Researcher: The target is acylphosphatase from Candidatus Methanollivieraceae: MRLKAMISGRVHDIGYRVFLTNIALEFGTDRFNVFNTFMEGKESVVCLIDAEEEILNALKERINTQIPDGVIIEEIKYADYKNTVPPIERCMQVLKNRRFLACENVPQQNVSFCVHQIRDLIAFSRHEIKDFVAYANL

The starting nanobody, numbered sequentially along its chain, is: EVQLQESGGGLVQAGGSLRLSCAASGSTSNIVQRGWYRQAPGKQREVVAVITSGGSTNYVDSVKGRFTISRDNAKNTVYLQMNSLKPEDTAVYYCNVLKWSGDSYSEWGKGTLVTVSS

Computed backbone of the complex, before any changes:
Amino acid sequence: MRLKAMISGRVHDIGYRVFLTNIALEFGTDRFNVFNTFMEGKESVVCLIDAEEEILNALKERINTQIPDGVIIEEIKYADYKNTVPPIERCMQVLKNRRFLACENVPQQNVSFCVHQIRDLIAFSRHEIKDFVAYANL
Amino acid sequence: EVQLQESGGGLVQAGGSLRLSCAASGSTSNIVQRGWYRQAPGKQREVVAVITSGGSTNYVDSVKGRFTISRDNAKNTVYLQMNSLKPEDTAVYYCNVLKWSGDSYSEWGKGTLVTVSS
Repeated sequence: MRLKAMISGRVHDIGYRVFLTNIALEFGTDRFNVFNTFMEGKESVVCLIDAEEEILNALKERINTQIPDGVIIEEIKYADYKNTVPPIERCMQVLKNRRFLACENVPQQNVSFCVHQIRDLIAFSRHEIKDFVAYANL
Repeated sequence: EVQLQESGGGLVQAGGSLRLSCAASGSTSNIVQRGWYRQAPGKQREVVAVITSGGSTNYVDSVKGRFTISRDNAKNTVYLQMNSLKPEDTAVYYCNVLKWSGDSYSEWGKGTLVTVSS
């Protein structure tokens, strides 16, 4: 089953997409995408998930109930999704690349912020590699 | 349904303090975030402070160090301690809860007016 989650609030540039991707990895979800957008001028994050109904219900509960530090939620809406959901590895690579590129172009006085962003990507990668190896049954 | 009742608004001089309270009653079991928003005349409603069910707090930059959100779970009440008030803090303050039941939805209080005179 394919699900679209539309999450509005103070949700950009605070590690929320990485947080959501880690939840998807925890549940062994292999079809997942997450991206920033604006809906009616408001910061929004969209998640696309393709999983069994039981897993989708557990993911919705986790997304609704676990709000990380720095995130403020105003609304979460769920809808059926009609298109193909890409492999989770695709969005993980996009998130790694965007964090790294942002730090390369940041003035020296903001290096501490960039170090925190890179650290989140490293922790995500360790969790990702461990779960990916187990899931792929290599 | 949840009902939200704000109290503690009023007129105060700049540099003064107020404490807002918001008591929740009715269906409160699926509340995952509580907070305060404000709306100044001619402006959009903006977030001031939130506290999650896990106890994490977040503030808008303009109130950090001056305002403190807290809660009393036994009374189903959240508080906003507002110190070092400025005229720019003049607004109607709205209590907010985020509930989930499939989707997540905000529920709002009626608001309490805070006026900070220079």

Modeller: All structures and binding effects here are computed, not measured, and may be mistaken.

Researcher: Trial 1 makes V32I in the binder's CDR1 and W100Y in CDR3. V32 rests against target T65, and W100 against target E61, N64 and T65. What happens?

Modeller: The variant ranks lower, so the start remains the running best. I32 extends to target N64, but Y100 loses target T65. Binder S104 trades its hydrogen bond to target N64 for one to the I76 backbone, while binder Q33 and Y37 lose packing. The loss of packing may outweigh the gains.

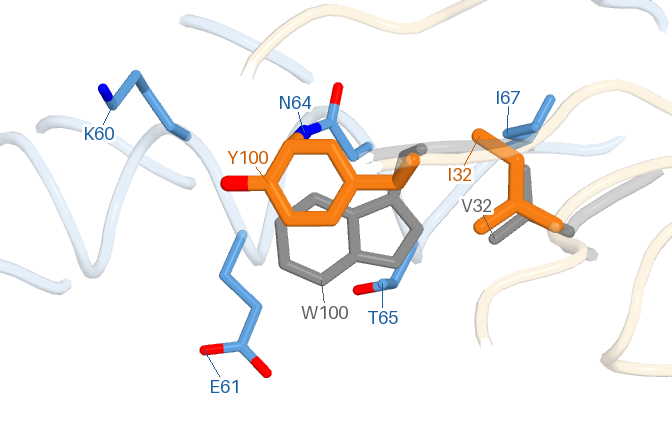
W100Y and V32I near target E61, N64 and T65, with old side chains gray, new ones orange and target residues blue. Only one of the repeated predictions is pictured each time, with dashes for its possible hydrogen bonds; some don't hold up in repeat predictions, and the text doesn't count them.

Researcher: Trial 2 pairs Q33Y with N58T in CDR2. Q33 touches target I67 and hydrogen-bonds to the I73 backbone. N58 bonds to the backbone of target G70 and V71 and lies against G70 and I72.

Modeller: This is predicted to bind far worse, with no reliable placement on the target. Both mutations alter side chains that bond to the target's backbone. Threonine may be too short for that role, or tyrosine too bulky.

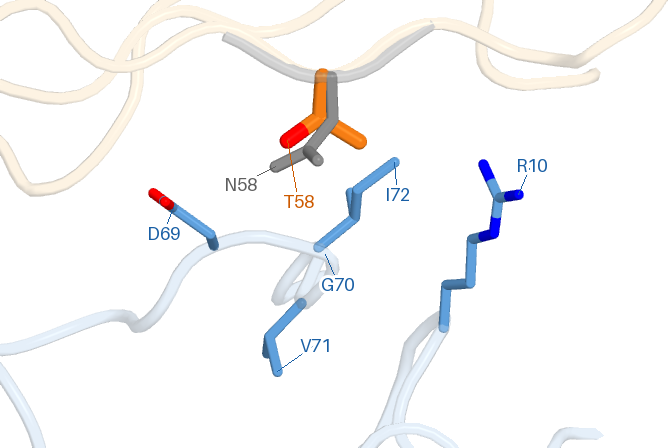
N58T, overlaid on the earlier pose, beside target G70, V71 and I72.

Researcher: What about trial 3, with S56N, L98F and D103V? S56 in CDR2 hydrogen-bonds to target D69. In CDR3, L98 contacts target I73, while D103 lies against target K77 and bonds to the Y78 backbone.

Modeller: It ranks far lower, and no dependable pose emerges. Valine cannot make aspartate's side-chain hydrogen bond, and phenylalanine may crowd the strand, though the causes cannot be separated.

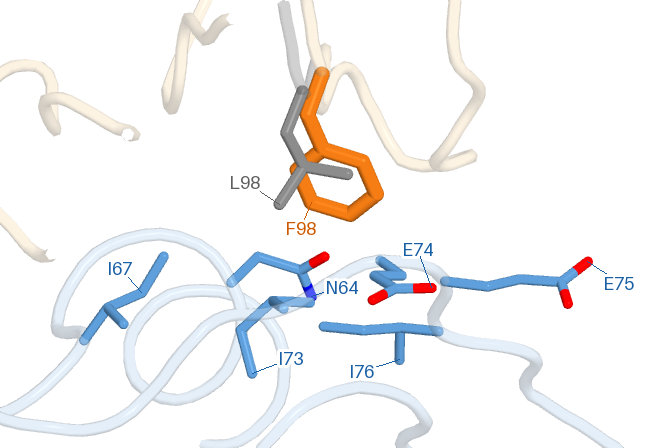
L98F near target I73, E74 and E75.

Researcher: Trial 4 combines N58H, at the bonds to target G70 and V71, with D103V, beside target K77 and Y78.

Modeller: The model makes it much less likely to bind and cannot place it with confidence. Histidine can hydrogen-bond, but its ring may not reproduce asparagine's geometry, and valine again removes the carboxylate.

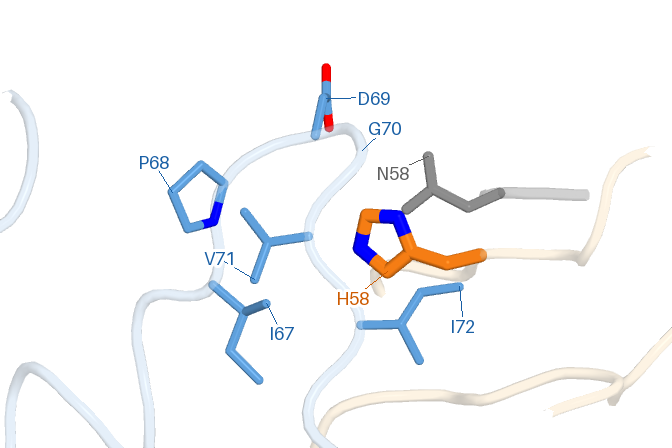
N58H beside target G70, V71 and I72.

Researcher: Trial 5 brings V32Y and L98P, at residues touching target T65 and I73 respectively.

Modeller: The predicted effect is strongly negative, and the pose is uncertain. Proline lacks a backbone NH and could distort the base of CDR3, while tyrosine may overfill valine's space.

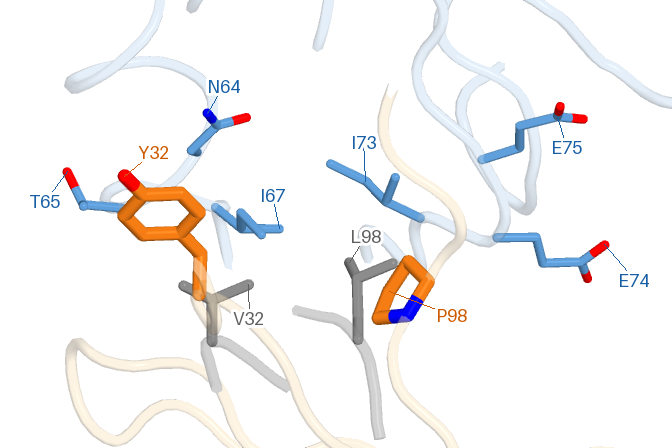
L98P and V32Y near target N64, T65 and I73.

Researcher: In trial 6, D103N changes the residue at target K77 and Y78, and S106E replaces a CDR3 serine bonded to the backbone of target E74.

Modeller: A far weaker binder is expected, with no trustworthy pose. Asparagine removes a negative charge beside the target's lysine, and glutamate adds one near the target's own glutamate. Either could hurt.

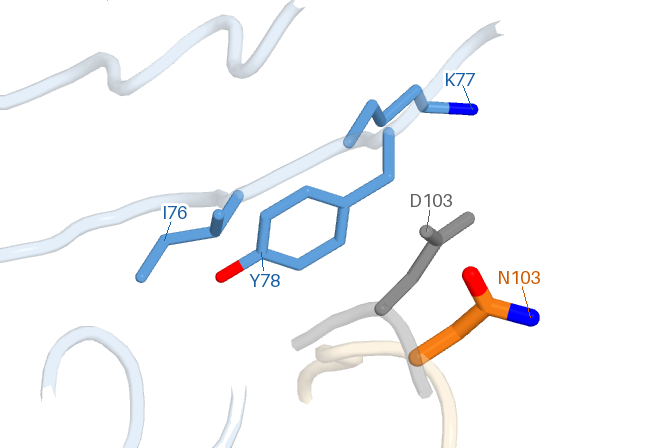
D103N, overlaid on the earlier pose, beside target I76, K77 and Y78.

Researcher: Trial 7 makes L98F, D103E and S104D. L98 meets target I73, and D103 meets target K77 and Y78. S104 bonds to target N64, rests on I76 and pairs with it backbone to backbone.

Modeller: This ranks far lower and finds no convincing placement. Glutamate keeps the charge at 103 but lengthens the side chain, and the other replacements add bulk. The fit along this strand may be too close for them.

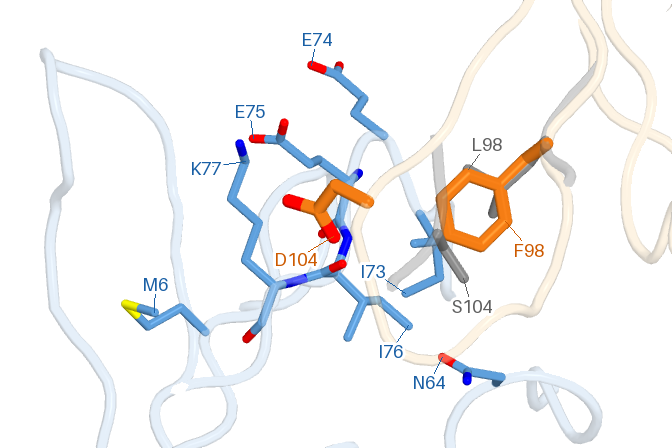
S104D and L98F, overlaid on the earlier pose, near target N64, I73 and I76.

Researcher: Trial 8 introduces Q33R and S56R. Q33 contacts target I67 and I73, and S56 bonds to target D69.

Modeller: Binding is predicted to be much worse, and the pose is unresolved. Arginine might seem to suit target D69, but long, charged side chains may fit poorly here, especially among the isoleucines facing binder position 33.

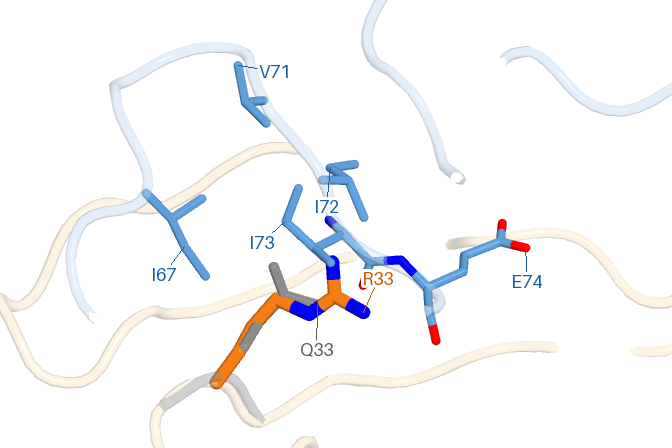
Q33R, overlaid on the earlier pose, near target I67, I72 and I73.

Researcher: Trial 9 pairs V32I with Q33N. V32 touches target T65, while Q33 touches target I67 and bonds to the I73 backbone.

Modeller: The pair ranks higher and becomes the running best. I32 now lies against target N64 and I73, and N33 keeps the backbone bond without the I67 contact. Binder D61 gains a salt bridge to target R10, and binder S104 gains a bond to the target I76 backbone. CDR3 loses its hydrogen bonds to target N64 and its contact with T65. V32I also appeared in trial 1, so its partner seems to matter: the shorter amide may let the binder settle differently.

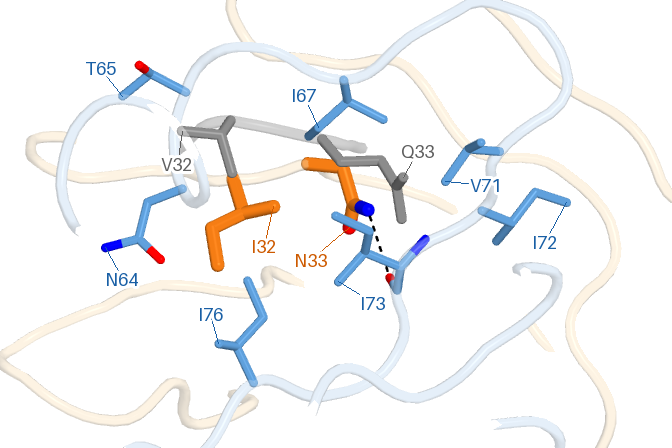
V32I and Q33N near target N64, I67 and I73.

Researcher: From that design, trial 10 makes N33Y and D103Y, at residues bonded to the backbone of target I73 and Y78 respectively.

Modeller: It is far less likely to bind, by the model, and has no settled pose. Large rings probably cannot reproduce the close hydrogen bonds of these short side chains.

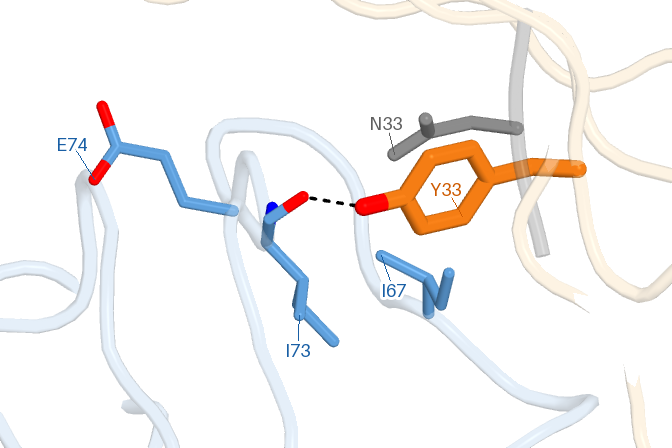
N33Y near target I67, I73 and E74.

Researcher: Trial 11 makes K99R and W100Y in CDR3. K99 has no consistent target contact, and W100 now rests only on target N64.

Modeller: The predicted effect is positive, and both mutations join the running best. Y100 keeps the N64 contact and hydrogen-bonds to target E61, plausibly through its hydroxyl. R99 makes no lasting contact, though it could influence the loop. W100Y was part of a lower-ranked pair in trial 1, so its value may depend on N33 or R99.

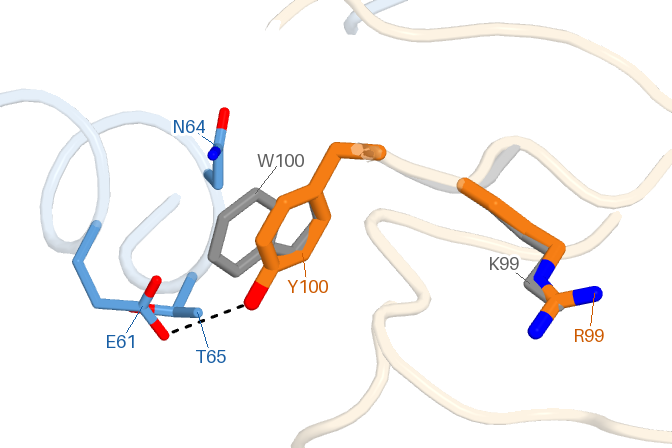
W100Y and K99R near target E61, N64 and T65.

Researcher: Trial 12 has Y100R and S104T. Y100 engages target E61 and N64, while S104 rests on target I76 and bonds to its backbone.

Modeller: This is expected to be a much weaker binder, and its pose changes. R100 only grazes target E61 and N64, despite being opposite in charge to E61. T104 keeps the backbone pairing but swaps the other I76 bond for one to target N64. Losing the ring against the helix may be costly, as may threonine's extra methyl.

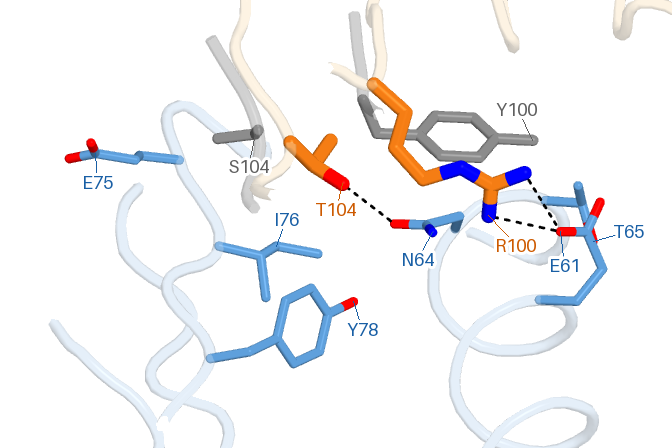
S104T and Y100R near target E61, N64 and I76.

Researcher: Trial 13 makes Y59P in CDR2, with L98I and G102V in CDR3. Y59 and G102 just brush target I72 and Y78 respectively, and L98 lies against target I73 and E74.

Modeller: It ranks far lower and sits differently. I98 meets target N64 instead of the strand, P59 has no stable contact, and V102 still only brushes target Y78. All three mutations restrict the backbone, which could reshape the loops.

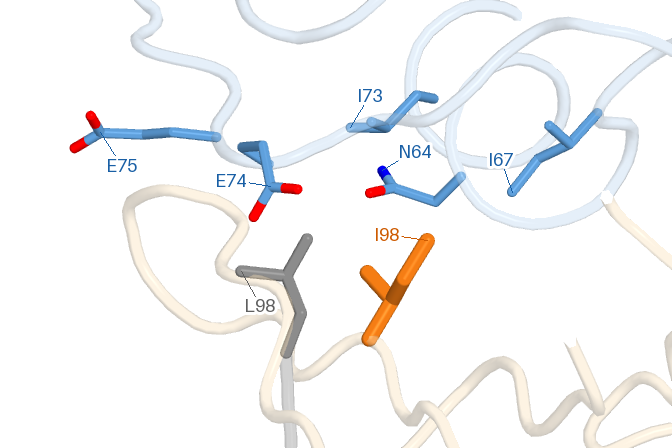
L98I near target N64, I73 and E74.

Researcher: Trial 14 combines N33Q, R99L and D103N. N33 bonds to target I73, R99 has no regular contact, and D103 meets target K77 and Y78.

Modeller: The prediction is for far worse binding, without a credible pose. Glutamine was tolerated at 33 in the start, so the charges lost at 99 and 103 are plausible suspects, though the background has changed.

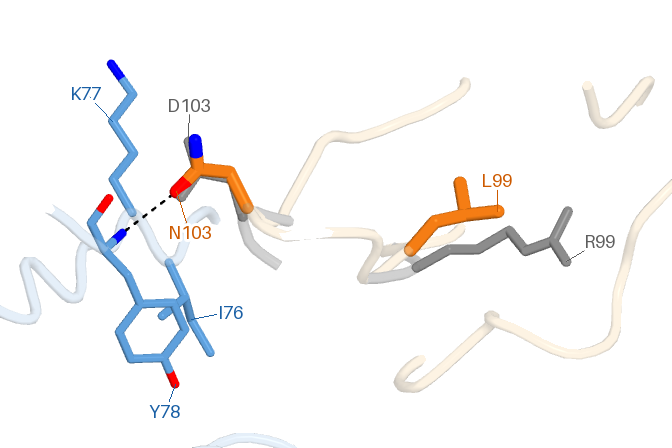
D103N and R99L near target I76, K77 and Y78.

Researcher: Trial 15 makes N33D, V50A and Y59N. N33 bonds to the backbone of target I73. V50 in CDR2 rests on target I72, which Y59 skims.

Modeller: The predicted effect is heavily negative, and the placement is unreliable. Aspartate cannot donate a hydrogen bond as an amide can, and the smaller residues may leave target I72 less covered.

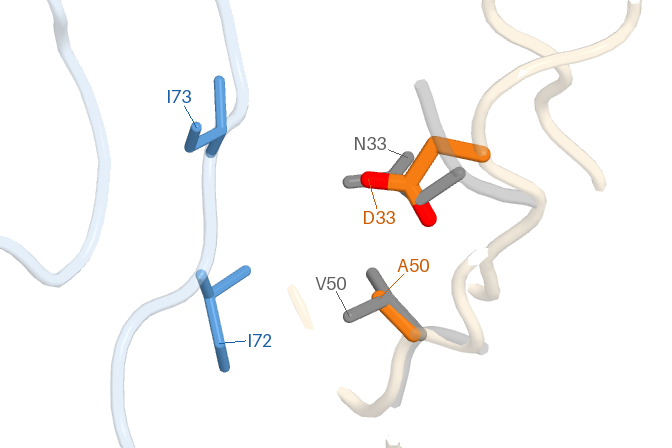
N33D and V50A, overlaid on the earlier pose, near target I72 and I73.

Researcher: Trial 16 makes T28I in CDR1, with S56G and T57A in CDR2. None of these residues is in steady contact with the target in the running best.

Modeller: This is predicted to bind better and is carried forward. The new residues also make no steady contact, but binder I32 now reaches target I76. Altered loop shape is possible, though the contacts do not really explain the gain.

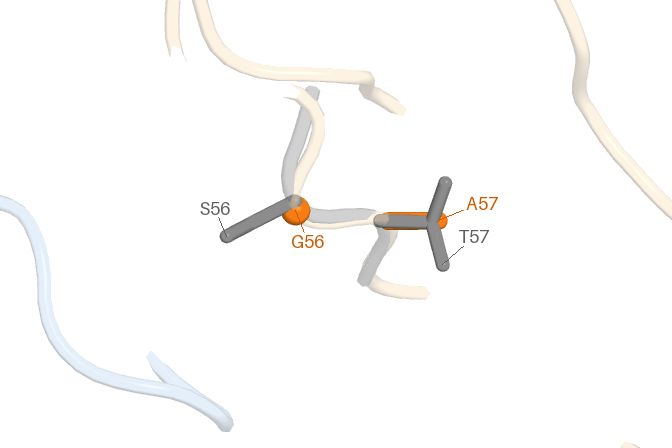
S56G and T57A, with no target residue close enough to be drawn.

Researcher: Which design is best overall?

Modeller: The one from trial 16, carrying T28I, V32I, Q33N, S56G, T57A, K99R and W100Y. It ranks far higher than the start, and its modelled interface is confident. Its sequence is: EVQLQESGGGLVQAGGSLRLSCAASGSISNIINRGWYRQAPGKQREVVAVITSGGGANYVDSVKGRFTISRDNAKNTVYLQMNSLKPEDTAVYYCNVLRYSGDSYSEWGKGTLVTVSS

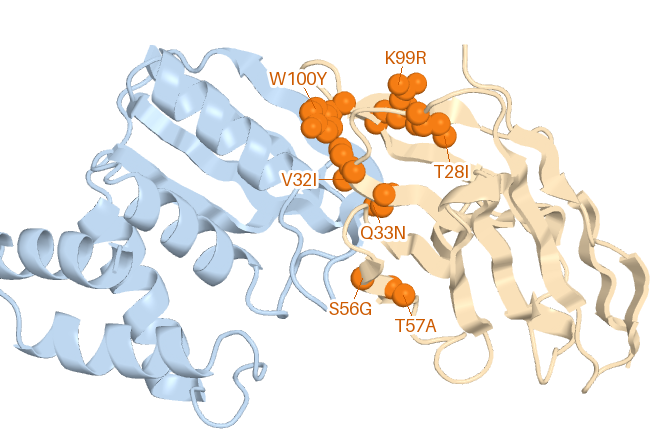
The whole final complex, with the target pale blue, the binder pale orange and side chains that differ from the start as orange spheres.

Researcher: What does this target want from a binder?

Modeller: The predictions favor a close fit along the target's G70 to Y78 stretch. Short polar side chains bond to its backbone: binder N58 at G70 and V71, N33 at I73, S104 at I76 and D103 at Y78. Moderately sized hydrophobic residues cover its isoleucines: binder V47 and V50 on I72, L98 on I73, and I32 on I73 and I76.

At the edges, the predictions favor an aromatic hydrogen-bond donor, binder Y100, against the helix bearing target E61, N64 and T65, and an acid, binder D61, opposite target R10.

They disfavor variants with large rings at binder 32, 33 or 98, a charge at 33, arginine at 100, or proline at 59 or 98. Every variant replacing binder N58, L98, D103 or S104 ranks far lower. Since each trial changes several residues together, these are patterns rather than isolated effects.